Design review: a three-helix minibinder on the helical face of a PilT domain protein

The binder covers a mostly helical face of the target. At its centre is a greasy groove lined with leucines and a phenylalanine, and around the rim are acidic side chains, a few polar ones and some exposed backbone. The target is a PilT protein domain protein from Sulfuricaulis sp., and the binder is an 89-residue minibinder. Every structure and every outcome here is computed; nothing has been measured in an assay.

Target sequence: MRIFLDTNVLASGLMGHGLCHDLLDRILIEHTVLLGAPVYEELHRILTSKFRVPAELWHQLESGLRAFEHAPSVATPLDVPIPDPDDIPILACAVAAKADVFVTGDKALLDLCKVEDMPILSPRQLWQKLSGLGGG

Starting binder sequence: MKKKKREEKLESYFKIIIFQMLASVKKIEKGEDEEKVFEEFKKNADKIFEEFKEAFFDDDEEDEYEYYKEEGLYEIKDFAKRYLKKRRR

In silico complex, binder last:
Amino acid sequence: MRIFLDTNVLASGLMGHGLCHDLLDRILIEHTVLLGAPVYEELHRILTSKFRVPAELWHQLESGLRAFEHAPSVATPLDVPIPDPDDIPILACAVAAKADVFVTGDKALLDLCKVEDMPILSPRQLWQKLSGLGGG
Amino acid sequence: MKKKKREEKLESYFKIIIFQMLASVKKIEKGEDEEKVFEEFKKNADKIFEEFKEAFFDDDEEDEYEYYKEEGLYEIKDFAKRYLKKRRR
């Protein structure tokens, strides 16, 4: 499965505990993580400002992330009705990368349900989908 | 408090090392030399552990640092085993 994580979900998976952390581990082991250029600037800001990550550690993380699959350098703009237009570049990256799913905790994005053929799921919804109903 | 902060930060540092490991796997899959990639990974991982030591441990806490480093290396090895198991089909 080709999974594009919203920057806040990715940051929470990297730096936090709980569902996003466990979800990120599972995705890294079993699936394909997709990245895009807008994610790097926002992730850098979150990690350095909120988590006080040293510059050397950020450079190590960035160099590692560069080896993963990325959206094309130029993404076609999306025309979607969302309250925050700053979310459009990230969604456009996910669509251009041909993600099977976009993962976010943002209610406004979740209310879209999907963009083109790409579902938008919460971390919990994706966890449940990956775990299946076969546990029963 | 200091112990809880170290554990939370340690997990973040480990995750970054895991990303470096996965990047190394991807470089090898693309045809880069395995010995060179492994040496680069080891060097990068050592830098990350040194940053963790410098940020969170005093000079007289070497035994405590080594404990956390050993736990981290175990977690990274366990992740690698799970990764390789799932990728073999």

In the starting model, binder helix 1 does most of the work. F19 fills the groove formed by target L14, L24, L28, L61, L65 and F68, while K15 pairs with target D25 and hydrogen-bonds to H21. Helix 2 lies near target E56 and Q60, and helix 3 near D25, L28, I29 and E30. Each design below is compared with the parent sequence, meaning the best design so far.

The first design carries E51A and R87G. As far as binding the target goes, this pair is predicted to be detrimental, and the parent sequence stays. On helix 2, E51 packs against target E56, and A51 has no steady contact. At the end of helix 3, R87 hydrogen-bonds to the backbone of target L28, I29 and H31, and glycine, with no side chain, cannot. K86 gains a salt bridge with target E30. The two losses occur together, so neither can be blamed alone.

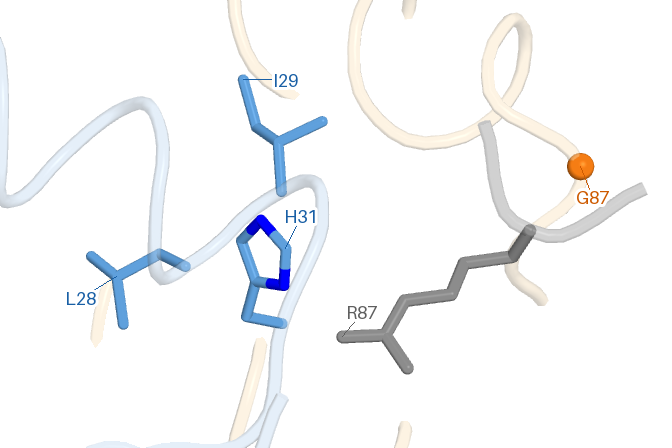
R87G beside target L28, I29 and H31, with the old side chain in gray, the new one in orange and the target's residues in blue. Throughout, dashed lines are the polar contacts of just the one model drawn; the text goes by what most predictions agree on, which may be fewer bonds.

The next design combines K15Y, F19W, Y83K and R87E. With these in place, the binder is predicted to bind the target far worse, so the parent sequence stays. K15 and F19 sit mid-helix 1, in the contacts described above; on helix 3, Y83 packs on target I29 and R87 holds backbone. The model finds no reliable placement for the variant, so its new contacts cannot be read. One likely factor is that tyrosine lacks the positive charge K15 offers D25, but the four mutations are not separated.

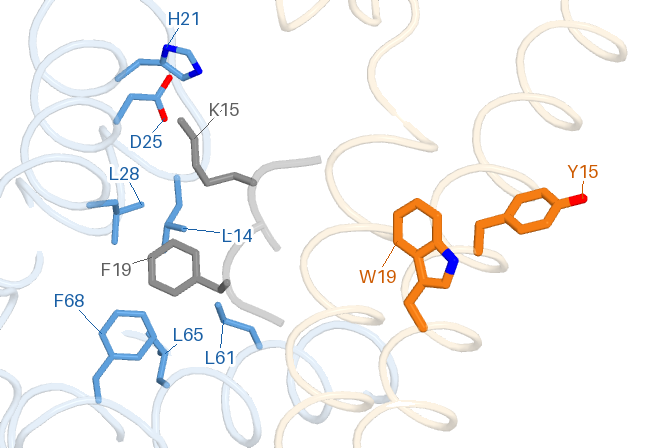
K15Y and F19W, laid onto the parent's pose, near target L14, H21, D25, L28, L61, L65 and F68.

Another design brings E11Q, Q20R, K47H and E51I. In this variant, the binder's predicted hold on the target is stronger, and it becomes the parent sequence. On helix 1, Q11 swaps a hydrogen bond to target H17 for looser contact, while R20 keeps its hydrogen bonds to the Q60 backbone and S63 and adds packing on G64. On helix 2, H47 packs on E56 and hydrogen-bonds to Q60, and I51 packs on P54 and E56. Isoleucine plausibly helps by keeping contact there without placing a negative charge beside acidic E56, though the gain belongs to the set.

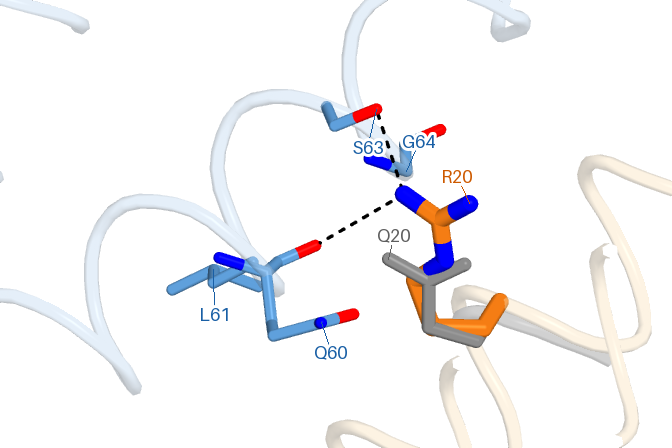
Q20R near target Q60, L61, S63 and G64.

To that parent, the following design adds E54R and K86A. Once they are introduced, the binder becomes a tighter one by prediction, and both mutations are carried forward. On helix 2, E54 has no steady contact, whereas R54 forms a salt bridge with target E56, a natural match of opposite charges. On helix 3, K86 packs on target I29 and E30, and A86 keeps only the I29 contact. The backbone of E8 also gains a hydrogen bond to H17, while H47 no longer packs on E56.

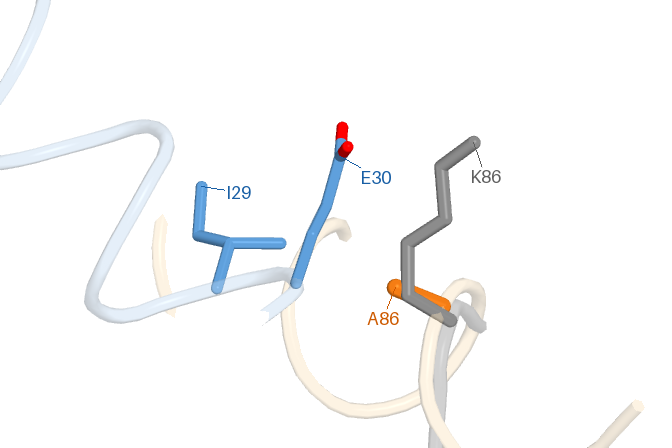
K86A near target I29 and E30.

I16V and A55E come next. As far as binding the target goes, this pair is predicted to be beneficial, and the result is the new parent sequence. On helix 1, I16 packs on target L57 and L61; the smaller V16 packs on both and on Q60. At the end of helix 2, A55 touches nothing steadily, while E55 packs on P54. Against that, E8 loses its backbone hydrogen bond to H17, and K15 loses some contact with H21. The contacts alone do not settle why the balance is favourable.

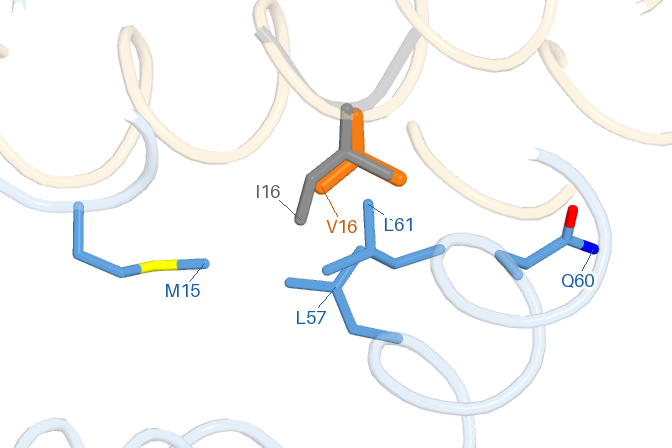
I16V near target M15, L57, Q60 and L61.

The design after that carries S12A, F19V, I51F and F79L. With these in place, the binder is predicted to bind the target far worse, and the parent is kept. On helix 1, A12 still packs on target M15 but loses S12's hydrogen bond to its backbone, and V19 no longer reaches L14, L24 or L28. On helix 2, F51 packs on P54 as well as E56. On helix 3, L79 keeps I29 but gives up D25 and L28. Valine is probably too small to fill the groove as F19 does, but the drop is shared among four mutations.

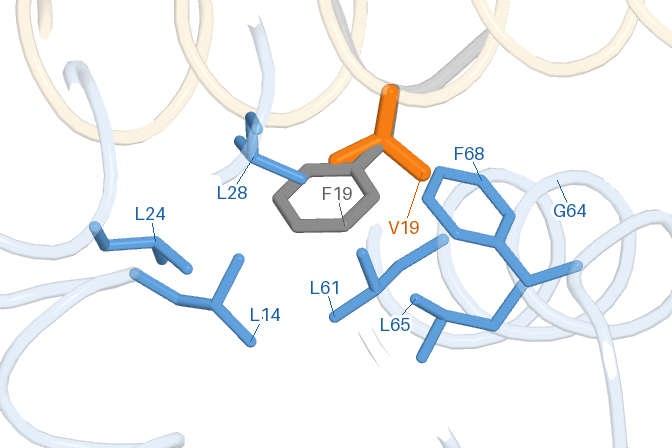
F19V near target L14, L24, L28, L61, G64, L65 and F68.

F19Y and R20E, neighbours on helix 1, are tried together. In this variant, the binder's predicted hold on the target is much weaker, and the parent stays. Y19 keeps L14, L28 and L61 but loses L24, L65 and F68. E20 has only loose contact where R20 hydrogen-bonds to the Q60 backbone and S63. Tyrosine's polar hydroxyl may suit this greasy groove poorly, though the loss at position 20 could matter as much.

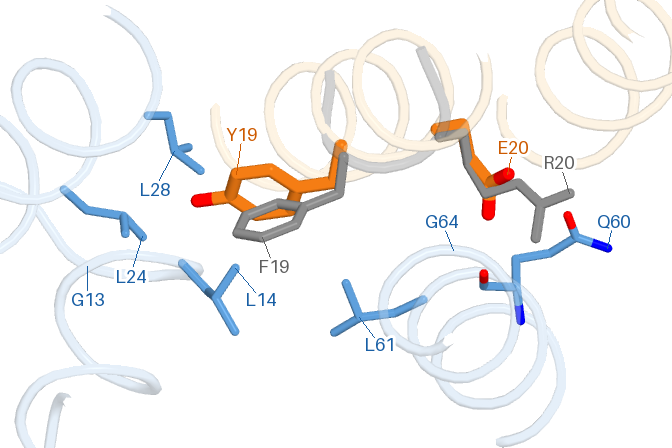
F19Y and R20E near target G13, L14, L24, L28, Q60, L61 and G64.

A further design holds E8Y, F19A, K30R and F79W. Once they are introduced, the binder is predicted to become neither tighter nor weaker, and the parent is retained. On helix 1, Y8 packs on H17 as E8 does, R30 stays as loosely placed near A67 as K30, and A19 gives up nearly all of F19's packing. On helix 3, W79 packs on L28 and I29 and hydrogen-bonds to D25. K15 loses its salt bridge with D25 but packs on it, and R82 forms a salt bridge there instead. These gains may offset the emptied groove, so the result does not show that F19 is dispensable.

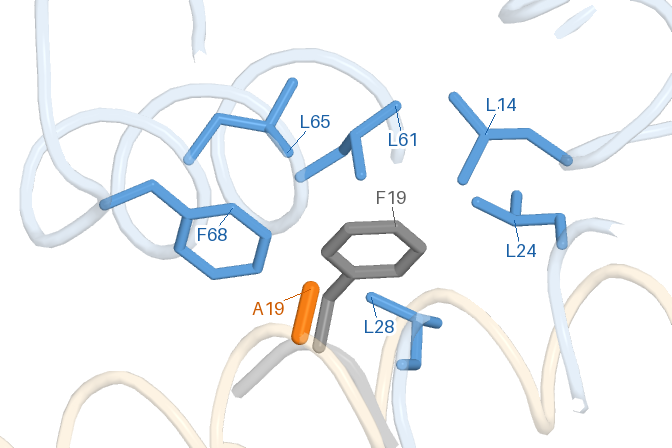
F19A near target L14, L24, L28, L61, L65 and F68.

K15V, K26R, E55D and F79V make up the next set. As far as binding the target goes, it is predicted to be strongly detrimental, and the parent stays. In the parent, K15 serves L14, H21 and D25, K26 packs on A67 and F68, E55 on P54, and F79 on D25, L28 and I29. The variant has no dependable modelled placement, so what replaces those contacts is unknown. Valine at position 15 cannot pair with D25, a plausible part of the problem.

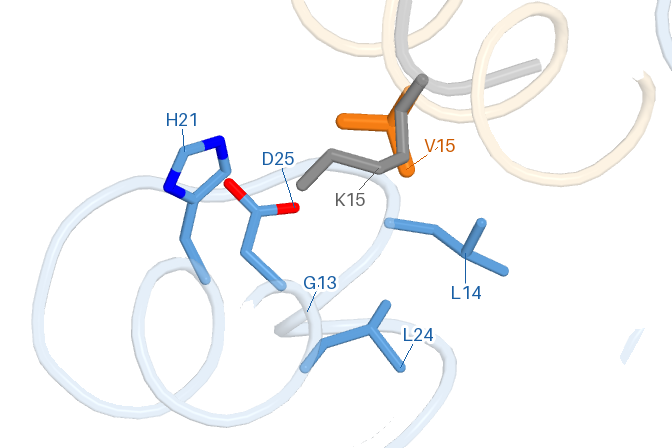
K15V, laid onto the parent's pose, near target G13, L14, H21, L24 and D25.

On helix 2, I51M and E55Q are paired. With both in place, the binder is predicted to bind the target worse, so the parent is kept. M51 packs on E56 and also L57, but Q55 only grazes P54. Nearby, R54 loses its salt bridge with E56 and R20 its hydrogen bond to the Q60 backbone, while H47 shifts from Q60 to E56. The lost charge pairing is a reasonable suspect, though which mutation disturbs it is unclear.

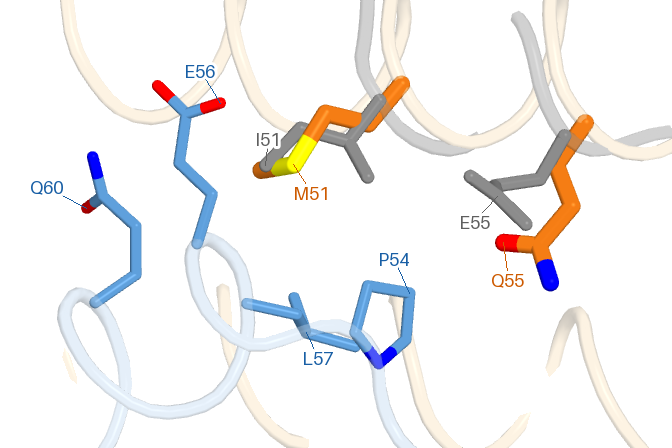
I51M and E55Q near target P54, E56, L57 and Q60.

K30V, I51N, E55W and R87W follow. In this variant, the binder's predicted hold on the target is far weaker, and the parent stays. K30 has little contact to lose, but I51 packs on E56, E55 on P54, and R87 hydrogen-bonds to the backbone of L28, I29 and H31. No trustworthy pose emerges for the variant. Asparagine is polar where I51 is greasy, which may contribute, but the four mutations cannot be told apart.

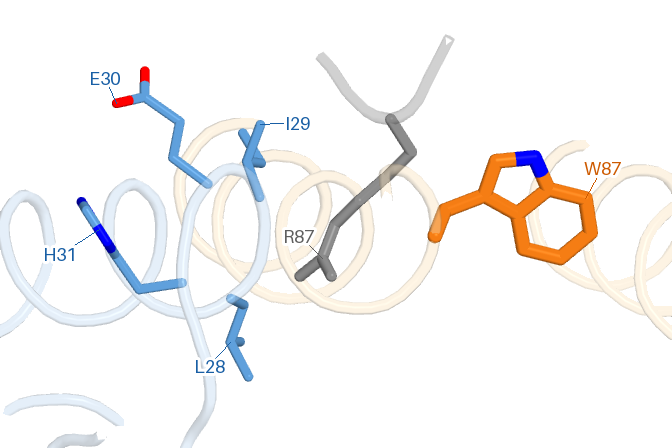
R87W, laid onto the parent's pose, near target L28, I29, E30 and H31.

The next pair is L22I on helix 1 and R82K on helix 3. Once they are introduced, the binder is predicted to become neither tighter nor weaker, and the parent is retained. I22 packs on target L28 and F68 just as L22 does, and K82 still packs on I29. Both swaps are conservative, which fits the result. Yet unchanged R87 loses its hydrogen bonds to the L28, I29 and H31 backbone, so those bonds may matter less than they appear to.

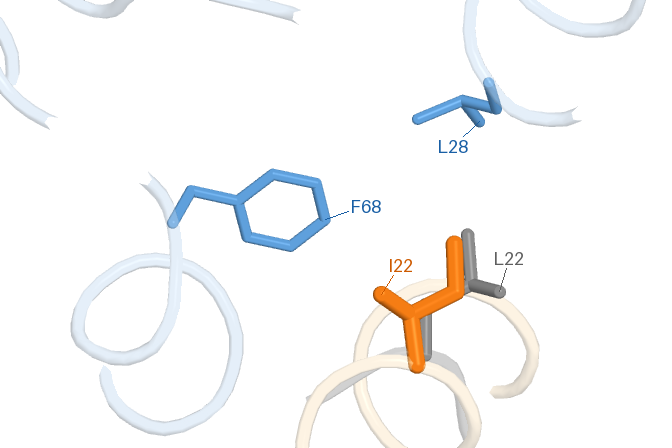
L22I near target L28 and F68.

Q11R and K26N both fall on helix 1. As far as binding the target goes, they are predicted to be neutral, and the parent stays. R11 touches H17 more loosely than Q11 does. N26 exchanges K26's packing on A67 and F68 for a hydrogen bond to the A67 backbone, which may compensate.

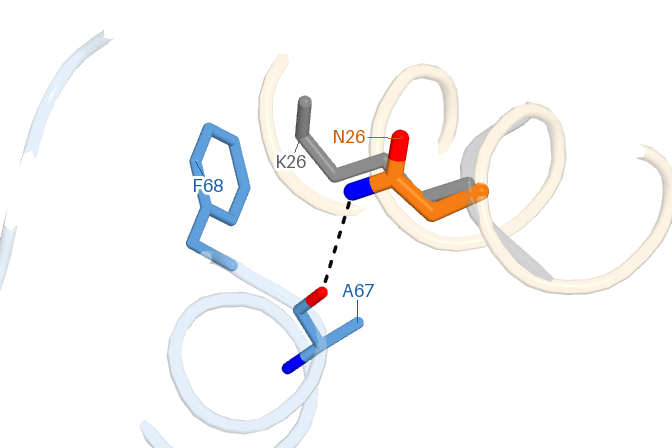
K26N near target A67 and F68.

K15L, L22A, F79L and R87K are then combined. With these in place, the binder is predicted to bind the target far worse, and the parent is kept. On helix 1, L15 packs on L14, H21 and L24 but loses the hydrogen bond to H21 and the salt bridge with D25, while A22 drops L28. On helix 3, L79 only brushes I29 and K87 has no steady contact. Leucine fits the greasy neighbours but leaves D25 without its charge partner, a likely but unisolated cost.

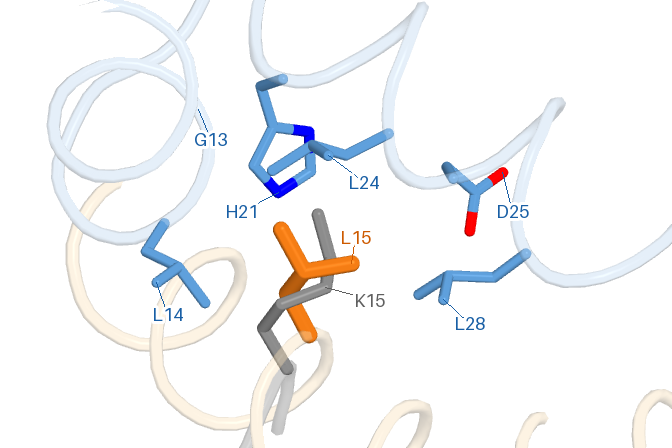
K15L near target G13, L14, H21, L24, D25 and L28.

A23M on helix 1 and A86P on helix 3 come together. In this variant, the binder's predicted hold on the target is much weaker, and the parent stays. M23 packs on A67 and F68 in addition to G64, while F19 loses L24 and K15 its hydrogen bond to H21. P86 loses A86's contact with I29. Proline fits poorly inside a helix, which may explain part of the drop; the larger side chain at position 23 may also contribute.

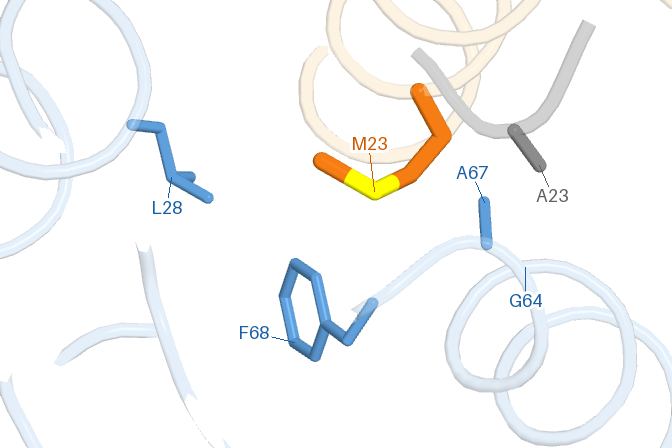
A23M near target L28, G64, A67 and F68.

Another design carries S12T, K36E, E75K and K81E. Once they are introduced, the binder is predicted to become neither tighter nor weaker, and the parent is retained. On helix 1, T12 still packs on M15 and hydrogen-bonds to the backbone of L14 rather than M15; it keeps the hydroxyl that alanine lacks. Positions 36 on helix 2 and 75 and 81 on helix 3 have no steady target contact before or after.

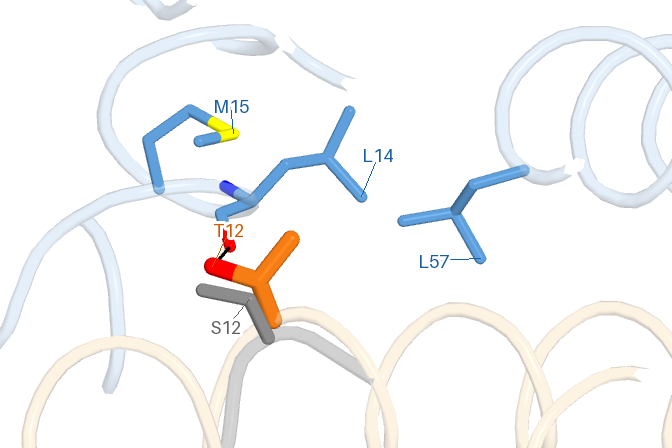
S12T near target L14, M15 and L57.

I51V on helix 2 and R82Y on helix 3 form another pair. As far as binding the target goes, they are predicted to be detrimental, and the parent stays. V51 packs on E56 as I51 does, with a slightly smaller side chain. Y82 has only loose contact with I29, and F79 loses L28. Tyrosine also gives up R82's positive charge on an acidic part of the target, a possible reason, though the two mutations are not separated.

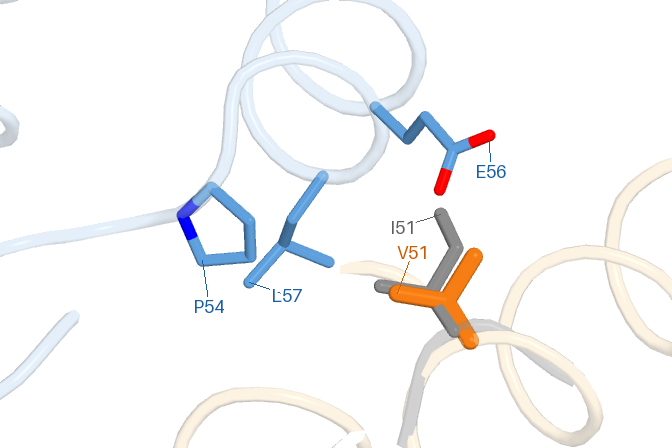
I51V near target P54, E56 and L57.

The overall best is therefore the design completed by I16V and A55E. It differs from the start by E11Q, I16V, Q20R, K47H, E51I, E54R, A55E and K86A, and is predicted to bind far better than the start does.

Best binder sequence: MKKKKREEKLQSYFKVIIFRMLASVKKIEKGEDEEKVFEEFKKNADHIFEIFKREFFDDDEEDEYEYYKEEGLYEIKDFAKRYLKARRR

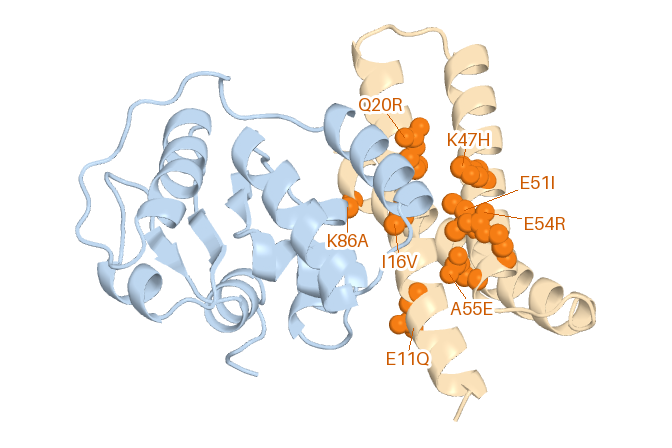
The whole complex, with the target in pale blue, the binder in pale orange and the side chains that differ from the start as orange spheres.

What the predictions favor for this target is a helix 1 that joins a greasy centre to a charged and polar edge. Position 15 wants lysine, to pair with target D25: tyrosine, valine and leucine all appear in sets that fare far worse. Position 19 favors phenylalanine in the leucine-lined groove; tryptophan, valine and tyrosine sit in much weaker sets, though alanine is tolerated alongside F79W. Position 12 favors a small hydroxyl side chain that reaches the target's backbone, and position 20 favors arginine over glutamate. Position 22 accepts leucine or isoleucine, and position 26 tolerates asparagine.

On helix 2, isoleucine at position 51 is the best choice seen, with arginine at 54 facing target E56 and glutamate at 55 against P54. On helix 3, position 79 favors a broad aromatic, phenylalanine or tryptophan, over leucine or valine; position 82 accepts arginine or lysine; and position 86 suits alanine, not proline. R87 remains uncertain, since its hydrogen bonds vanish in one design at no predicted cost. The things to avoid are losing the positive charge near D25, placing negative charge beside E56, and putting proline in the helix 3 contact. Most of these mutations were tested in company, so each preference is a lead to test singly, not a settled rule.